Design review of a minibinder against bacterial dUTPase

The starting design was a helical minibinder of 63 residues, modeled with its first and third helices against a bacterial deoxyuridine 5'-triphosphate nucleotidohydrolase (dUTPase). All structures and binding effects described here were computed, and none was tested by experiment.

Target sequence: MKVKIKKLHPDAIIPKYHTQGAAGFDFCALENSIILAGKIGLIKTGLSVSMEEGYELQIRPRSGLALKHCVSVLNSPGTIDSDYRGEIMIILINHSDVDFVISAGDRIAQGVINKIYQAEFIEVEELECTTRGSGGFGSSGIK

Starting design: DAAAERAMARVLKAYRNFMDSVDPERREGILEEFRGLAAEVARMDPRYLDRLARLAERIRRAQ

A model of the two together, with the target as the first chain:
């Protein structure tokens, strides 16, 4: 699948898949920044993309940042629509009690291309009965 | 103070490099660098002492 990508700034880094079986590619920070303990940071990538209709780009956390630094993507998975042409920005949350430093070029999130389907909603007054019914959280598996 | 803020940013970078590394020899070198930079910040502005202590405690827990 082809994704058109534009550098909005000359220092922006074009992502790549690091292995043939990789599900995602890494986004790199455009600039130096610091995310204060317990706060969010809005991280520029300097990139804009165009995708075929019927796809989205998901912004997901990197496991190393989550595990080692308690840094995640606040709105994970972030959804980038196929017709969005603005800068891709990463909303990071620092859940730790220490500040997190970002250097320009650091890999701060991963992107995953995902196929999507739009629903046609049909309003009804009642839904069909099921074994689960309104019971969530594994209740249908209890005898 | 701008100089203390820049020095603290170097401490934070050394801390991150330590937490990102899995190689024991590299970790040892980074920890030595962290201690030197932290001492510099502490001499420049004692108001950073609490933040420096938190970073040091997290390094200790990660060892």
């Amino acid at each position: 699948m082809k994704v058109k990508i534009k550098k909005l700034h000359p220092d922006a880094i074009i992502p790549k898949y690091h292995t043939q079986g990789a599900a995602g590619f890494d986004f790199c920070a455009l600039e130096n920044s610091i995310i204060l303990a317990g706060k969010i940071g809005l991280i520029k990538t300097g990139l804009s993309v165009s995708m075929e209709e019927g796809y989205e780009l998901q912004i997901r956390p990197r496991s190393g940042l989550a595990l080692k630094h308690c840094v995640s993507v606040l709105n994970s998975p972030g959804t980038i629509d196929s017709d969005y042409r603005g800068e891709i920005m990463i909303i990071l949350i620092n859940h730790s009690d220490v500040d997190f430093v970002i250097s320009a070029g650091d890999r701060i999130a991963q992107g995953v291309i995902n196929k999507i389907y739009q629903a046609e909603f049909i309003e009804v007054e009642e839904l069909e009965c099921t074994t689960r019914g309104s019971g969530g959280f594994g209740s249908s598996g209890i005898k | 103070d701008a100089a203390a803020e820049r020095a603290m940013a170097r401490v934070l970078k050394a801390y991150r490099n330590f937490m990102d590394s899995v190689d024991p020899e590299r970790r040892e070198g980074i920890l030595e660098e962290f201690r030197g930079l932290a001492a510099e910040v502490a001499r420049m502005d004692p108001r950073y002492l609490d933040r420096l202590a938190r970073l040091a405690e997290r390094i200790r827990r990660a060892q």

Helix 1 supplied most of the interface. The binder's Leu12 lay against target Ile34, Asp99 and Val101, with Lys13 also on Val101 and Tyr15 on Val98. Further along, Arg16 reached target His69, Phe100, Val101 and Asp106, while Met19 and Asp20 met the helical stretch of the target that carries Lys68 and His69. From helix 3, Leu55 and Arg58 rested on a target loop at Val98, and Arg58 also paired with its Asp97. Each candidate carried one mutation and was compared with the baseline, the best design up to that point.

The first candidate, D20E, lengthened an acidic side chain in helix 1. Asp20 had made hydrogen bonds to target His69 and, through backbone, to Lys68. The mutation was strongly disfavored by the calculation. No reliable binding pose emerged, so the glutamate's contacts were unknown. Since the charge was unchanged, the extra methylene group may have carried the carboxylate past the position that suited His69.

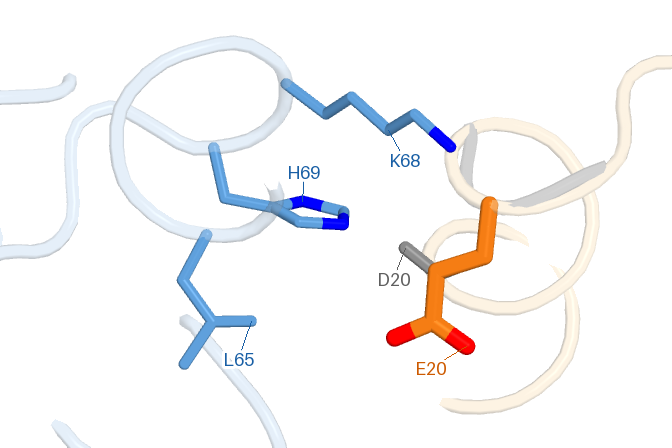
D20E laid onto the baseline pose, with the old side chain in gray, the new one in orange, and target Leu65, Lys68 and His69 in blue. Here and below, any dashes link polar atoms that lie close in one sampled model; some don't hold up in repeat predictions, and the text doesn't count them.

R16E reversed the charge of the binder's Arg16, which had packed against target His69, Phe100 and Val101, hydrogen-bonded to the Val101 backbone and formed a salt bridge with Asp106. Predicted affinity was much lower, and the candidate could not be placed with confidence. Glutamate is shorter than arginine, cannot donate the same hydrogen bond and would probably be repelled by Asp106.

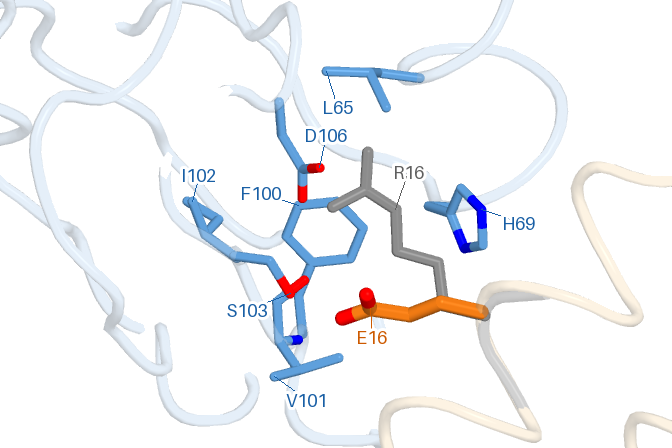
R16E overlaid on the baseline pose, among target residues including His69, Phe100, Val101 and Asp106.

One helical turn along, M19D put aspartate in place of the methionine that had leaned on target His69. This was predicted to impair binding severely. The modeling gave no dependable pose, but a short, charged side chain would plausibly fail to cover the histidine ring as the flexible, nonpolar methionine had.

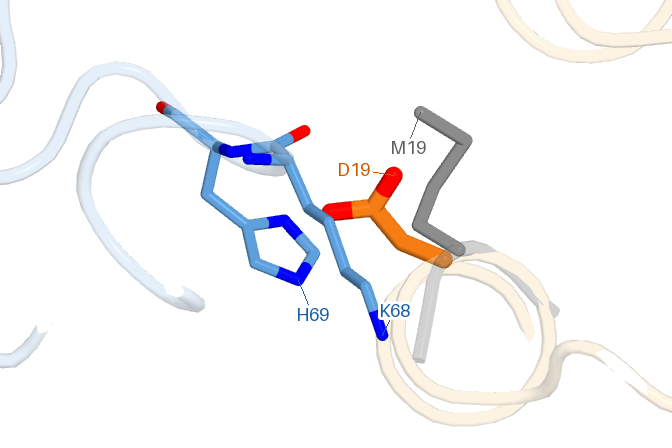
M19D superimposed on the baseline pose beside target Lys68 and His69.

L12V shortened the binder's leucine that had nestled against target Ile34, Asp99 and Val101. The candidate was inferior by the score, and its placement was uncertain. Valine kept the hydrophobic character, so the likely cost was in reach and shape, since it branches close to the backbone and may not span this patch.

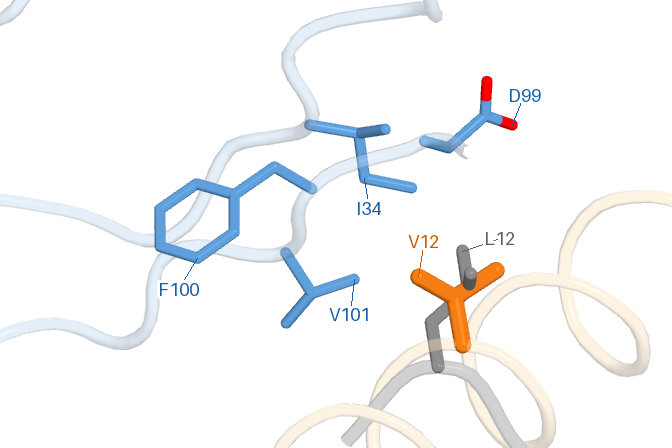
L12V with target Ile34, Asp99, Phe100 and Val101.

A9T enlarged a helix 1 alanine that had only grazed target Ile34 and Val101. The mutation was predicted to be beneficial. Thr9 made the same marginal contact with the same residues, so the contacts did not explain the gain. A9T was carried forward into the baseline.

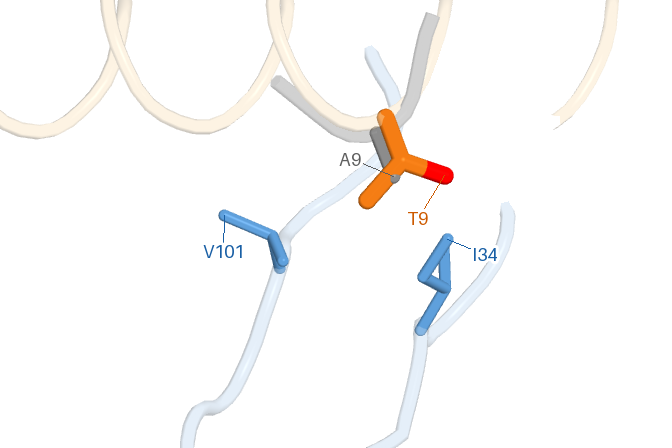
A9T next to target Ile34 and Val101.

R16E was then applied to the baseline containing Thr9, again removing the arginine that had lain across target His69, Phe100 and Val101 and paired with Asp106. The calculation disfavored it heavily and returned no trustworthy pose. Threonine at position 9 evidently did not make up for the loss of the arginine or for an acid placed near Asp106.

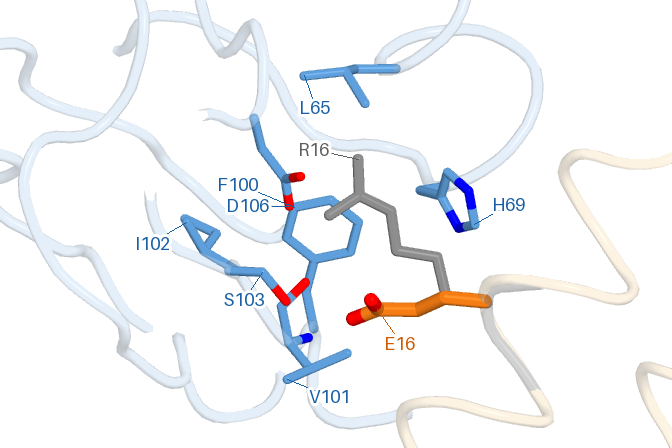
R16E laid onto the pose of the Thr9 baseline, with target residues including His69, Phe100, Val101 and Asp106.

In helix 3, R58E replaced the arginine that had formed a salt bridge with target Asp97 and rested against Val98. Predicted affinity fell sharply. The binder had no well-defined position on the target, and a reasonable inference was that attraction to Asp97 had become repulsion between carboxylates.

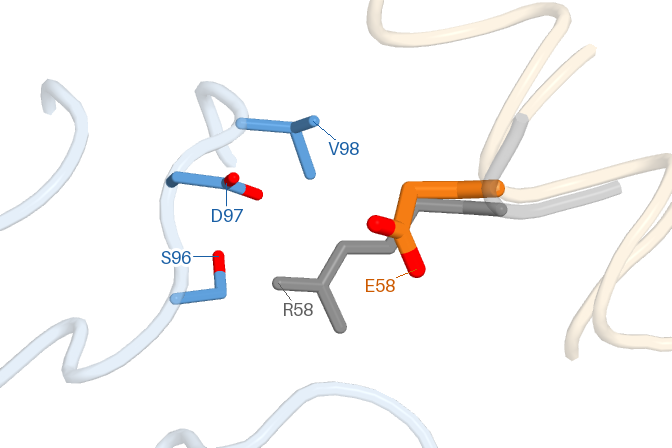
R58E near target Ser96, Asp97 and Val98.

R58Q exchanged the same arginine, with its contacts to target Asp97 and Val98, for a neutral amide. This candidate was far inferior by the score and also lacked a credible pose. Avoiding a negative charge was therefore not enough. Glutamine can form hydrogen bonds, but its reach or shape may have been a poor match for this loop.

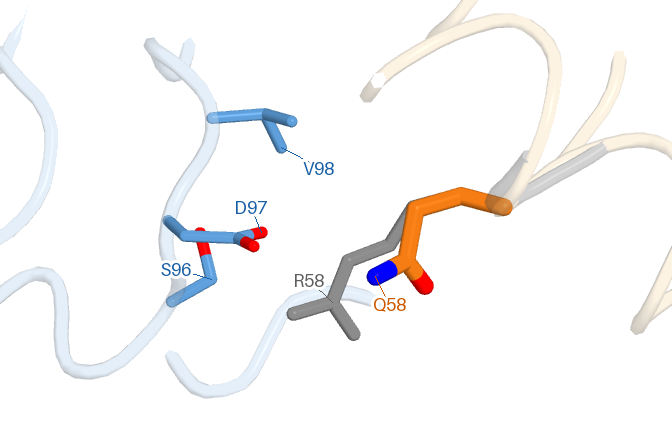
R58Q overlaid on the baseline pose by target Ser96, Asp97 and Val98.

L55E introduced an acid where the binder's Leu55 had packed against target Val98. It was predicted to be strongly deleterious, and the complex could not be modeled reliably. The mutation probably removed nonpolar cover from Val98 while bringing negative charge toward a loop that already held Asp97 and Asp99.

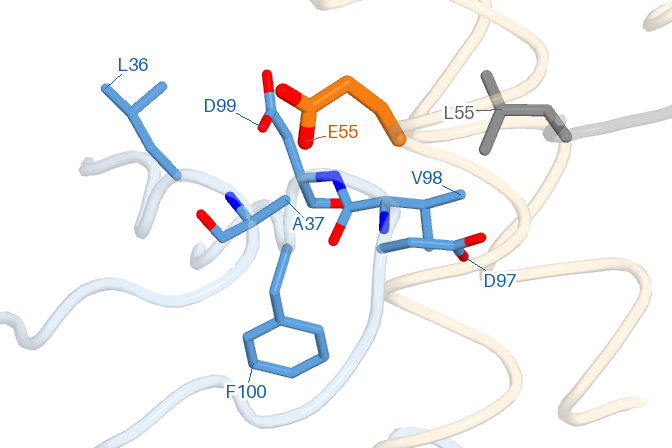
L55E superimposed on the baseline pose, with target residues including Asp97, Val98, Asp99 and Phe100.

R58H placed an imidazole ring where the binder's arginine had paired with target Asp97 and touched Val98. The calculation favored it. His58 made a hydrogen bond to Asp97 in place of the salt bridge and stayed against Val98. A full positive charge thus seemed unnecessary, and the compact, rigid ring may have served both contacts better than the more flexible arginine or glutamine. The baseline now carried A9T and R58H.

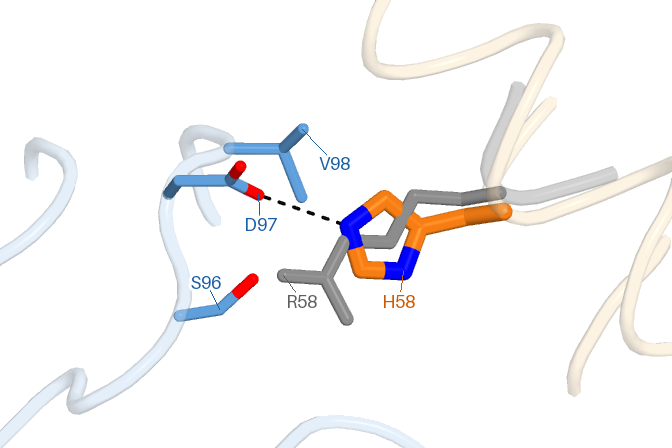
R58H with target Ser96, Asp97 and Val98.

H58Y substituted a larger ring for that histidine, which had bonded to target Asp97 and lain against Val98. Predicted affinity was much lower. Tyr58 still hydrogen-bonded to Asp97 and packed against both Asp97 and Val98. Elsewhere, the binder's Arg54 gained a salt bridge with Asp97, while its Leu12 lost contact with target Ile34. The bulkier ring may have shifted the binder at the expense of helix 1, although the contacts alone did not account for so large a drop.

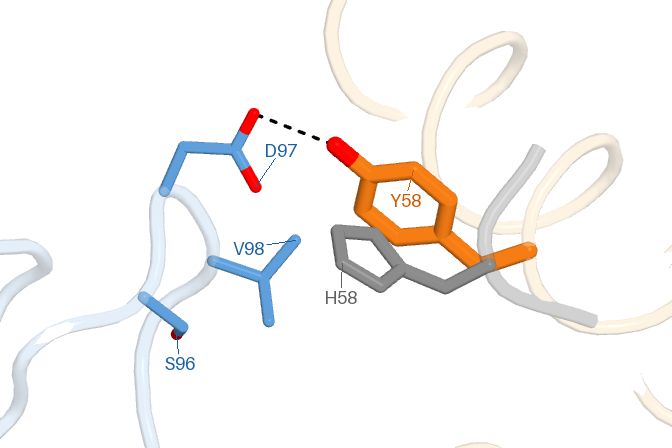
H58Y beside target Ser96, Asp97 and Val98.

M19K swapped the methionine lying on target His69 for a lysine of similar length. The mutation was predicted to impair binding greatly, and no convincing pose was found. Taken with M19D, this suggested that the position needed nonpolar contact and tolerated neither sign of charge. Lysine might also have been repelled by the nearby target Lys68.

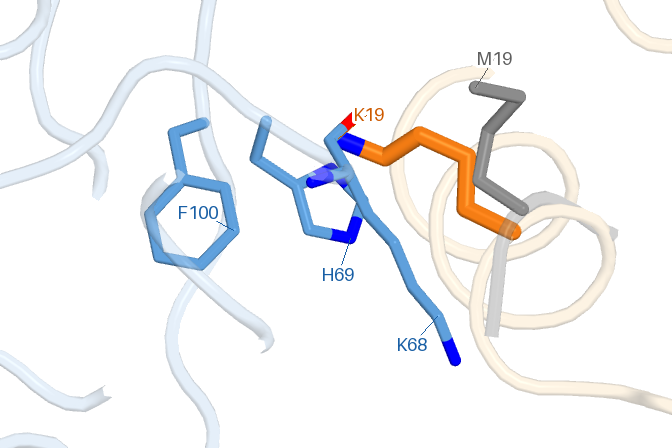
M19K laid onto the baseline pose near target Lys68, His69 and Phe100.

R54Q shortened and neutralized a helix 3 arginine that had rested on target Asp97. The calculation disfavored the change. Gln54 only brushed Asp97 and Val98, so the loss probably reflected looser packing and the removal of a positive charge from beside the acidic loop.

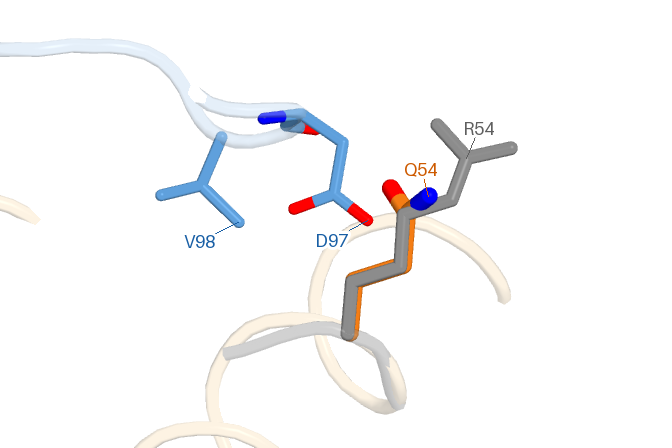
R54Q with target Asp97 and Val98.

L12Q put a polar amide in place of the leucine that had covered target Ile34, Asp99 and Val101. By the score it was far inferior to the baseline, and its binding mode was unresolved. An amide pressed against Ile34 and Val101 would likely give up its hydrogen bonds to water and receive little in return.

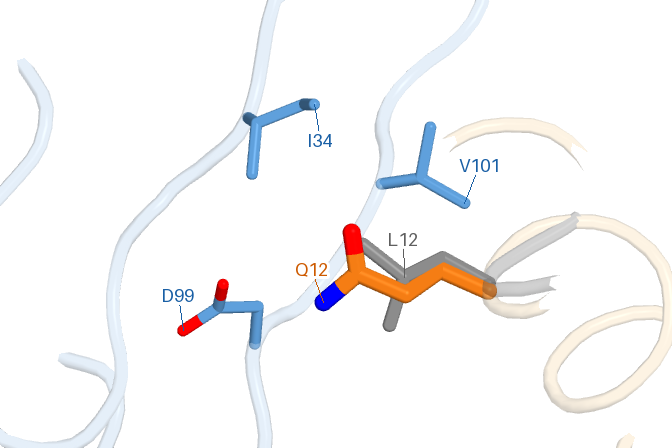
L12Q overlaid on the baseline pose against target Ile34, Asp99 and Val101.

L12F replaced the same leucine, on target Ile34, Asp99 and Val101, with a larger aromatic residue. This was predicted to be highly deleterious, again without a reliable pose. The rigid ring may have been too bulky for the space. Smaller, more polar and larger residues had all fallen below leucine, which suggested that the site selected for shape as well as hydrophobicity.

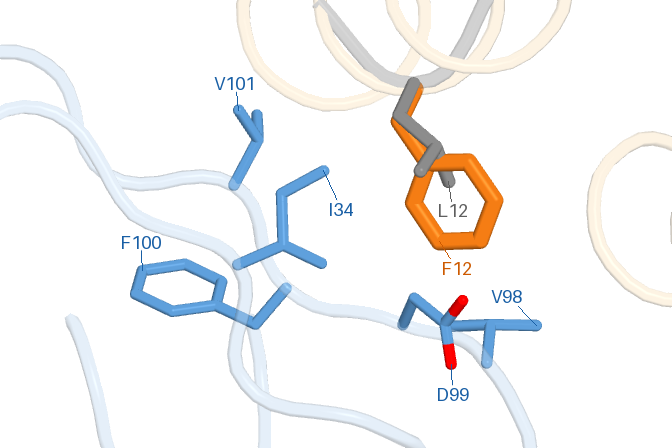
L12F among target Ile34, Val98, Asp99, Phe100 and Val101.

M8Y changed a helix 1 methionine that had made no consistent contact with the target. Predicted affinity was much higher. Tyr8 packed against target Asp99 and formed a hydrogen bond with it. The likely reason was that tyrosine extended the interface from a previously idle position, offering both a flat surface and a hydroxyl suited to an acidic partner. M8Y was kept.

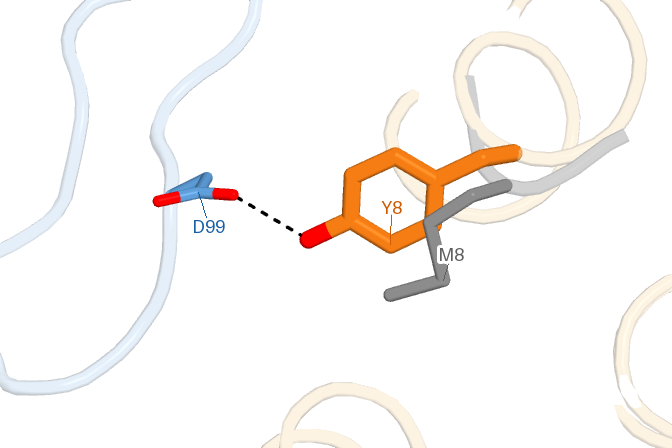
M8Y beside target Asp99.

The best design overall combined M8Y, A9T and R58H. It was far superior to the starting design by the score, and its interface was modeled with confidence.

Final design: DAAAERAYTRVLKAYRNFMDSVDPERREGILEEFRGLAAEVARMDPRYLDRLARLAEHIRRAQ

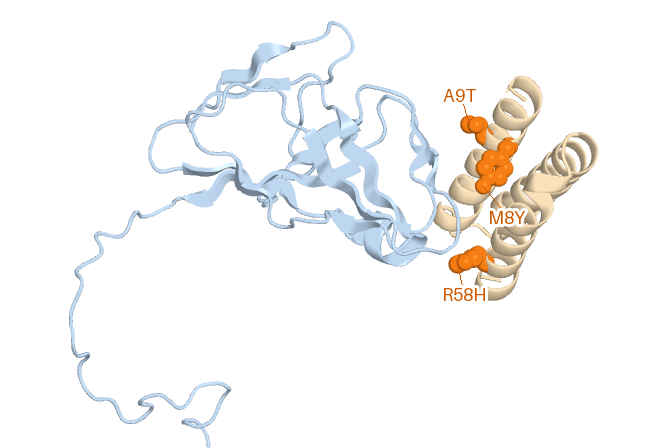
The whole final complex, with the target in pale blue, the binder in pale orange and the side chains changed by M8Y, A9T and R58H as orange spheres.

The predictions favored a binder that covered the target's nonpolar Ile34, Val98 and Val101 and offered hydrogen-bond donors to the aspartates around them. On helix 1, that meant tyrosine at position 8 for target Asp99, leucine at 12 for the Ile34 and Val101 patch, and arginine at 16 to join the Val101 backbone and Asp106. Target His69 was best served by a nonpolar methionine at 19 and a short aspartate at 20. Threonine was preferred to alanine at 9 for no clear structural reason. The binder's Lys13 and Tyr15 touched target Val101 and Val98, respectively, but were never varied.

On helix 3, the predictions favored arginine at 54 against target Asp97, leucine at 55 on Val98, and a compact histidine at 58 that engaged both. They argued against acids at binder positions 16, 55 and 58, either charge at 19, and glutamine at 12, 54 or 58. Size appeared to matter even where the chemistry was similar, since valine or phenylalanine at 12, glutamate at 20 and tyrosine at 58 all lowered predicted affinity.